Side-chain swaps in a minibinder against RimM

The target was the ribosome maturation factor RimM from Bacteroidota, possibly a single domain of it.

Target sequence: MKAIQLAEAGKVIRTHGVDGTLHLLADQPIEELAPGEALFLWEDGIRLPFFIVQAEPLEEGEWLVQVEELQSREAARRYAGHPFWLQAHLVGESAEEDSDLVGWKVEDADGKPVGVILSAVEMGEYILLTIDHQGREILLPLHDDLIVSLQEDHRTITLQIADGLLDLD

Starting binder sequence: DDDDDDDDDGGYFYVFIELVKIEDPDDYDNAIIFLERLTKKEAKELLKELKEEYPNYKFYVTISKDGVYYNALYKEFLQ

Predicted starting complex, target first:
Amino acid sequence: MKAIQLAEAGKVIRTHGVDGTLHLLADQPIEELAPGEALFLWEDGIRLPFFIVQAEPLEEGEWLVQVEELQSREAARRYAGHPFWLQAHLVGESAEEDSDLVGWKVEDADGKPVGVILSAVEMGEYILLTIDHQGREILLPLHDDLIVSLQEDHRTITLQIADGLLDLD
Amino acid sequence: DDDDDDDDDGGYFYVFIELVKIEDPDDYDNAIIFLERLTKKEAKELLKELKEEYPNYKFYVTISKDGVYYNALYKEFLQ
């Protein structure tokens, strides 16, 4: 019998569909998620293991994951907005933070203010933003194809933001 | 047979055990963690050994089989 190590690897940003599938956004490099591996979710002060049935990559750093223990959207919804962990050997070291974006304003595609960037972490081909949105911390993946405009003089980034990412509660 | 679930006393459970120091129960970075596939008997033996080895730790025990959690029954595994 041998002890294992867990590493926090990102957040569940929302449910997907009606069958209990989770949409994960990594904040650490993850090479691959495979059936039979444990996904650890936050429940009432403890980490609970959920066993992966299938994991599909969406974009770099994002996955749709089905687990044995979740069969409906209602059951899965309680984990949205909370961290997830993996066994540490599945998680690489973080990229360095990109502090140049901290303090920048984010607007949606209609020009409406979303919030202020609290942190920015490079994740290879995308940057993971933490935004102060109306007093809450929201994770937004910054992929190059989501940038509508970048106004350096006003320190403002206009992004296409997927519906539902701002309404996690 | 597929209907032998009631005879499967030797069946395997996923047993997840997280031990944290009593004085700092939120310190997950220093938690001692086990994840094993064990029979009910093996899980009871492991928990007994760990309670003797780690007397100043709080135990968080999760037991599951076939996507079903038995957390409400973990007290039976501690006896």

Every structure and every effect on binding described here was computed, not measured.

Introduced into the starting binder, F34L gave a lower predicted affinity. F34, on the binder's second strand, had lain against M1, K2 and A3 at the target's N terminus. The leucine design could not be placed on the target with confidence, so its contacts offered no explanation. The starting sequence remained the incumbent.

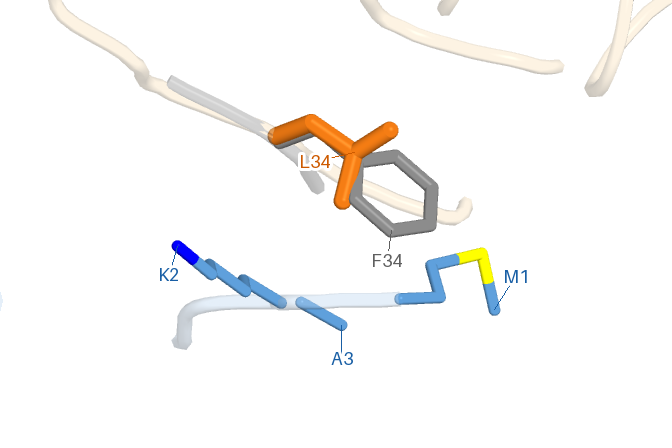
F34L beside target M1, K2 and A3, with the old side chain in gray, the new one in orange and target residues in blue. Throughout, dashed lines are the polar contacts of just the one model drawn; the text follows the consensus of the predictions, so the two can differ.

With I33L, the binder was expected to bind more tightly. I33, also on the second strand, had made a backbone-to-backbone hydrogen bond with target I4 while its side chain rested on target I4 and L6. Leucine kept all of this, so the contacts did not account for the gain. This design became the incumbent.

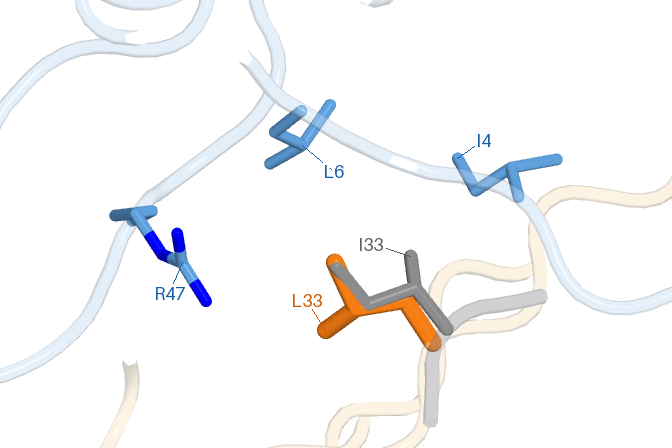
I33L with target I4, L6 and R47.

Incorporating Y14L was predicted to reduce affinity sharply. Y14, on the binder's first strand, had leaned on target F51. Leucine still reached that ring, and binder L35 picked up target I4. Ring-against-ring packing probably offered something that a smaller aliphatic side chain could not replace. The incumbent kept Y14.

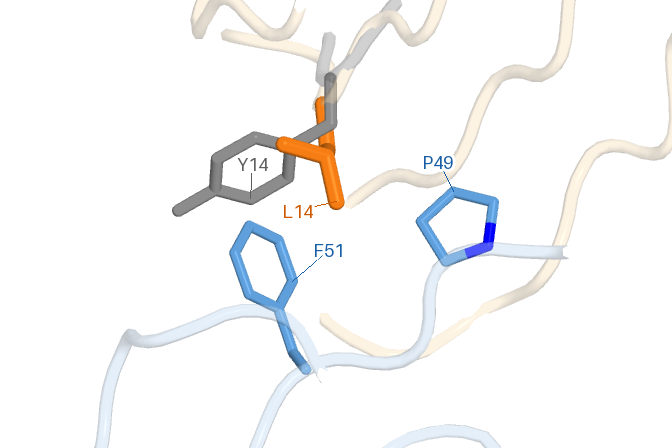
Y14L with target P49 and F51.

Introduced into the incumbent, L33F left the modelled affinity about the same. Phenylalanine preserved the backbone bond to target I4 and the packing against I4 and L6, and extended to target R47. Binder F16 also came into contact with target L6. There seemed to be room for a ring here but no reward for it, and L33 stayed.

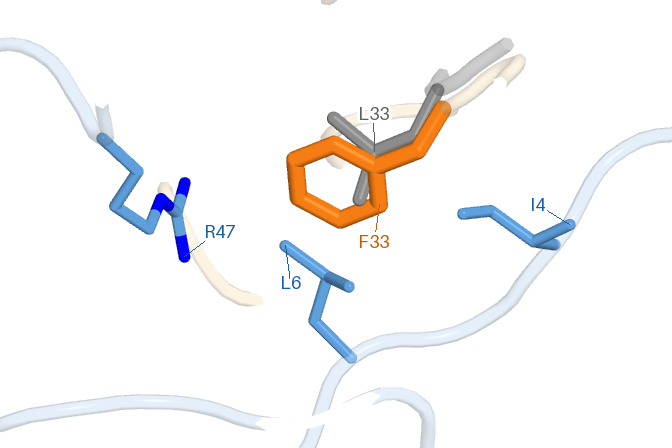
L33F with target I4, L6 and R47.

With F34K, the binder was expected to bind far less tightly. The swap put a flexible, charged side chain where a ring had covered target M1, K2 and A3, and the model found no reliable binding arrangement. Lost hydrophobic cover and a positive charge near target K2 were both plausible causes. The incumbent was unchanged.

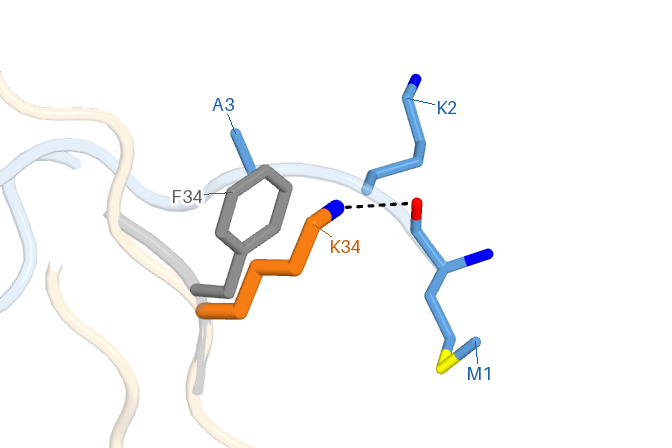
F34K with target M1, K2 and A3.

Incorporating Y14W+Y69R was predicted to boost affinity. W14 met target F51 as tyrosine had, with a broader ring system. On the binder's fourth strand, Y69 had touched target L48 and E69 and hydrogen-bonded to the backbone of target P49. Arginine kept that bond and the L48 contact, and lay against target F50 instead of E69. Neither swap was tested alone, so the gain belonged to the pair. Both were carried forward with L33 as the new incumbent.

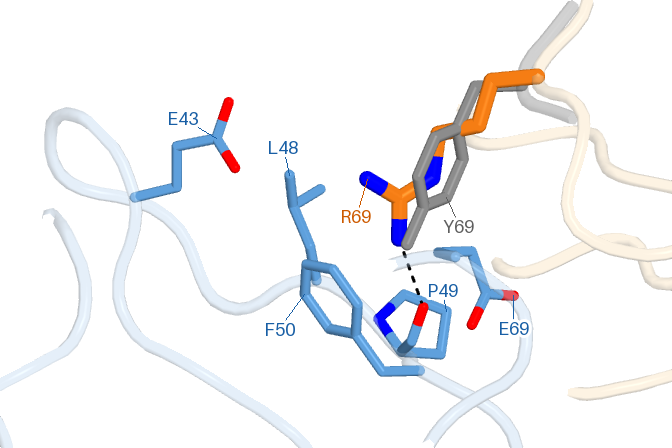
Y69R with target E43, L48, P49, F50 and E69.

Introduced together, F34K+Y60F lowered the computed affinity. K34 hydrogen-bonded to the backbone of target M1 but gave up the ring's packing across M1, K2 and A3. On the binder's third strand, Y60 had rested on target I46, whereas F60 had no stable partner. Binder Y28, in a loop, also lost its packing against target W42 and R47 and its backbone hydrogen bond to R47. Lysine at 34 had already fared poorly alone, so the cost of removing the tyrosine hydroxyl remained unknown. Neither swap was kept.

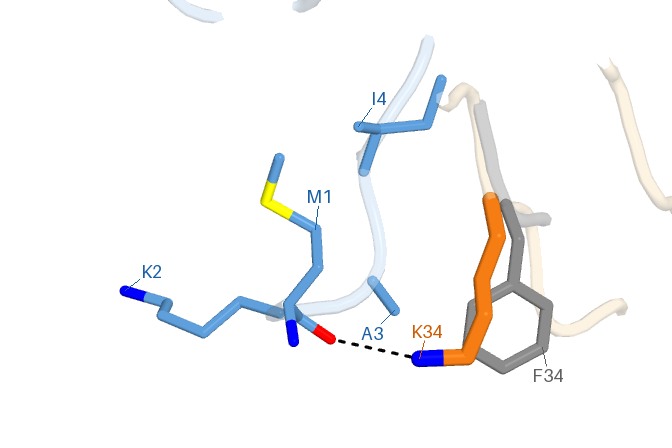
F34K with target M1, K2, A3 and I4.

With F16Q+S64Y, the binder was expected to bind much less tightly. F16, on the first strand, had sat against target F40 and P49, while S64, on the third, only grazed target F51 and E69. The pair made a hydrophobic contact polar and a small side chain bulky, and no trustworthy model of the complex emerged. Either swap could have been responsible, and the incumbent stood.

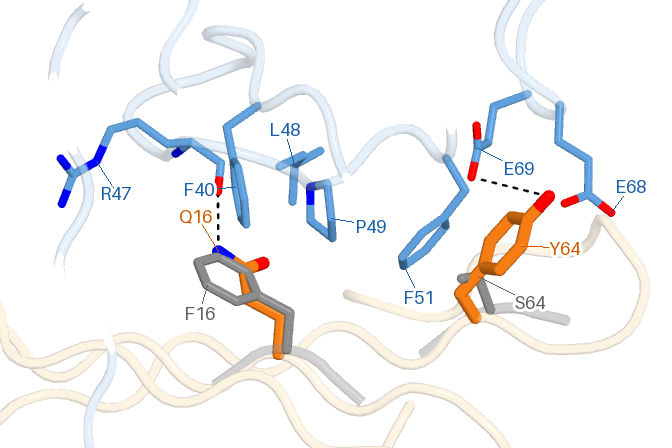
F16Q+S64Y with target F40, R47, L48, P49, F51, E68 and E69.

Incorporating F34L, this time into the incumbent carrying W14, L33 and R69, was again predicted to reduce affinity. Leucine touched only target A3, where phenylalanine had also spanned M1 and K2. Elsewhere, binder Y28 lost target W85 and binder T62 lost target L48. Hydrophobicity alone appeared insufficient at 34, and the broad, flat ring probably mattered for covering the extended N terminus. F34 was retained.

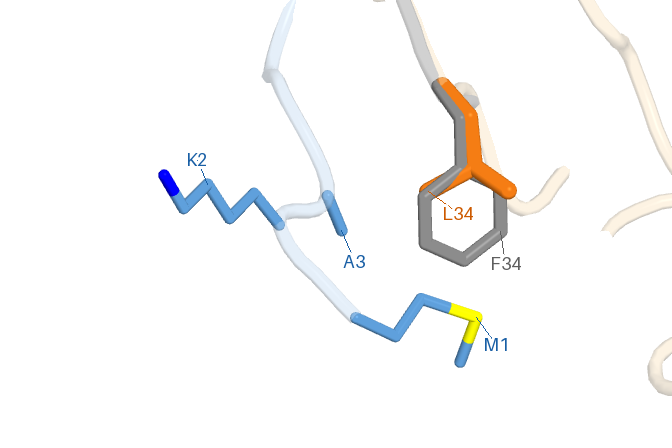
F34L with target M1, K2 and A3.

Introduced into the incumbent, F16L+D66E gave a much lower predicted affinity. L16 still met target F40 and P49, and E66, in a binder loop, only brushed target E68, as aspartate had. Binder L35 gained target I4, but binder Y28 lost target W85 and binder Y60 lost target I46. A poorer fit without the ring at 16 was a reasonable suspicion, although the longer acid near target E68 could not be ruled out. Both swaps were dropped.

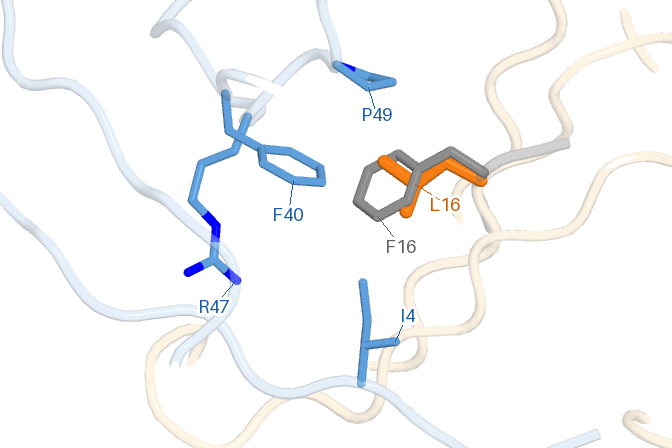
F16L with target I4, F40, R47 and P49.

With L33S, the binder was expected to bind more tightly. Serine gave up the side-chain packing against target I4 and L6 but held the backbone bond to I4, and binder F16 now reached target L6. That F16 contact had also appeared with L33F, without benefit, so it did not explain the gain by itself. Every residue tried at 33 kept the backbone bond, which suggested that the position served through strand pairing and needed no hydrophobic side chain. The S33 design became the incumbent.

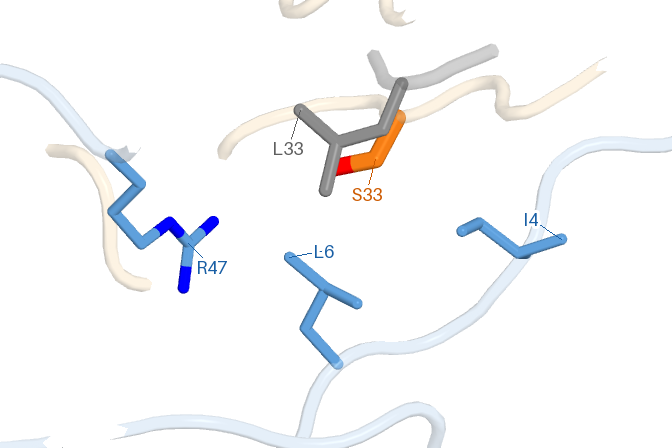
L33S with target I4, L6 and R47.

Incorporating S64N was predicted to leave affinity essentially unaltered. Where serine had only skimmed target F51 and E69, asparagine packed against F51 and hydrogen-bonded to E69 and to the backbone of target P49. Binder R69, whose contact with target F50 had lapsed in the incumbent, regained it. The new bonds may only have repaid the cost of taking polar groups out of water. S64 stayed.

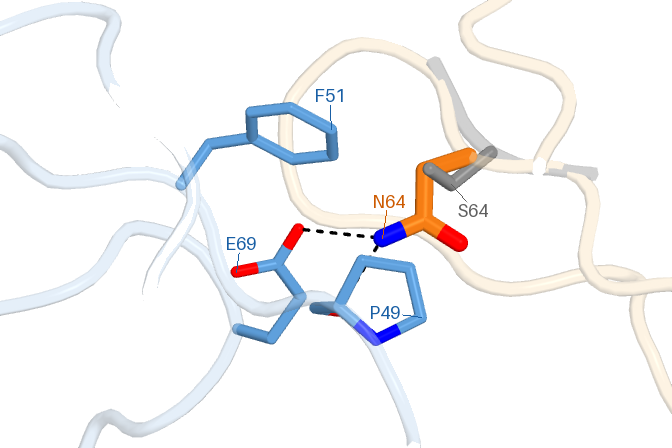
S64N with target P49, F51 and E69.

Introduced at the same position, S64F severely compromised the modelled affinity. The ring packed against target P49 and F51, more contact than serine had made, but could offer none of asparagine's side-chain hydrogen bonds. Together with the earlier design containing S64Y, this suggested that an aromatic ring was too bulky for the site, or too nonpolar beside target E69. The incumbent was kept.

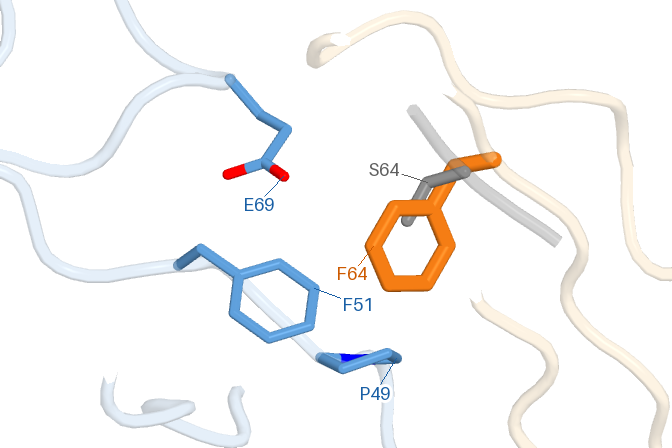
S64F with target P49, F51 and E69.

With R69F, the binder was expected to bind about as tightly as before. In the incumbent, arginine's steady contact was its hydrogen bond to the backbone of target P49. Phenylalanine traded this for packing against target P49, F50 and E69. The two ways of meeting this patch seemed roughly equivalent, and R69 remained.

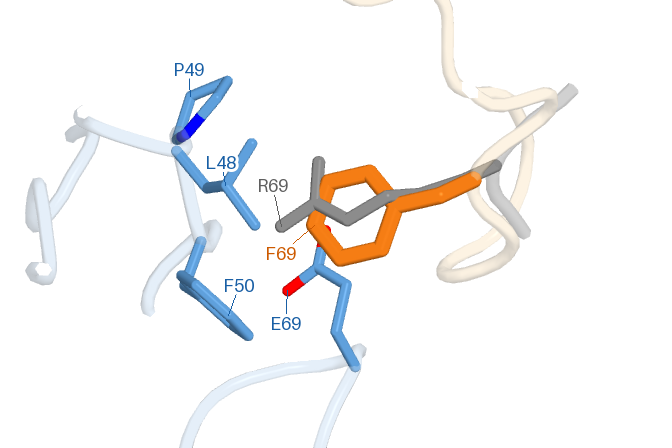
R69F with target L48, P49, F50 and E69.

Incorporating T62V+R69F was predicted to make little difference to affinity. T62, on the binder's third strand, had touched target P49, and valine, similar in shape but without the hydroxyl, touched target L48 as well. F69 made the same trade as before. Since R69F alone had been neutral, T62V appeared to be neutral too. Neither was adopted.

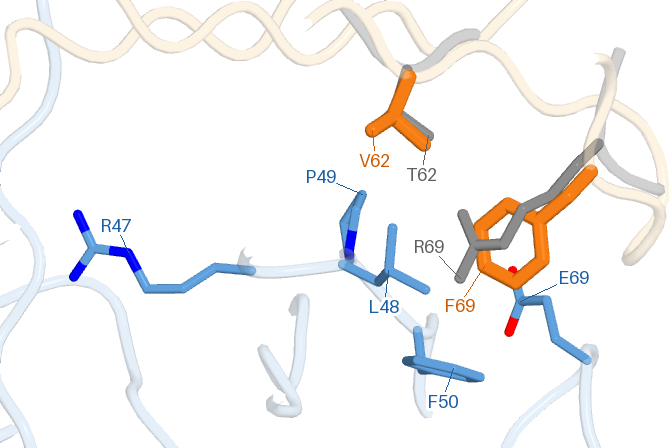
T62V+R69F with target R47, L48, P49, F50 and E69.

The best design overall was therefore the incumbent carrying Y14W+I33S+Y69R. Its interface was modelled with confidence, and it was predicted to bind far more tightly than the starting binder.

Final binder sequence: DDDDDDDDDGGYFWVFIELVKIEDPDDYDNAISFLERLTKKEAKELLKELKEEYPNYKFYVTISKDGVRYNALYKEFLQ

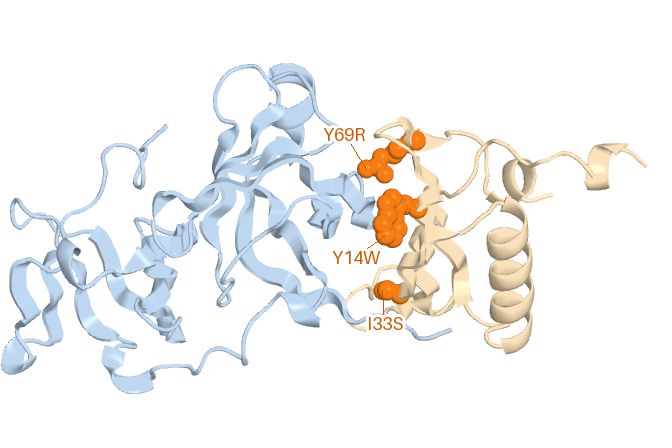
The whole final complex, with the target in pale blue, the binder in pale orange and the side chains that differ from the start as orange spheres.

Against this target, the predictions favored aromatic side chains on the binder's first two strands. Position 34 did best with phenylalanine across target M1, K2 and A3, and position 14 with tyrosine or tryptophan against target F51. Phenylalanine at 16, against target L6, F40 and P49, also looked worth keeping, although it was only ever replaced alongside another swap. At 33, the constant feature was the backbone bond to target I4, and small, polar serine was preferred. Position 64 suited serine or asparagine, position 62 accepted threonine or valine, and position 69 accepted either arginine bonding to the backbone of target P49 or a ring packing beside it.

The remaining contacts in the final model were never tested individually. Binder E18 formed a salt bridge with target R47, and binder Y28 lay against target W42, R47 and W85 with a backbone hydrogen bond to R47. Binder L35 met target F51, binder E36 and L46 met target M1, binder Y60 met target I46, and binder G67 made a backbone hydrogen bond to target E68.

The predictions argued against leucine at 14, leucine or lysine at 34, and a bulky ring at 64. They also gave no reason to pursue extra contacts for their own sake, since added contacts at 33, 62 and 64 brought no gain in predicted affinity.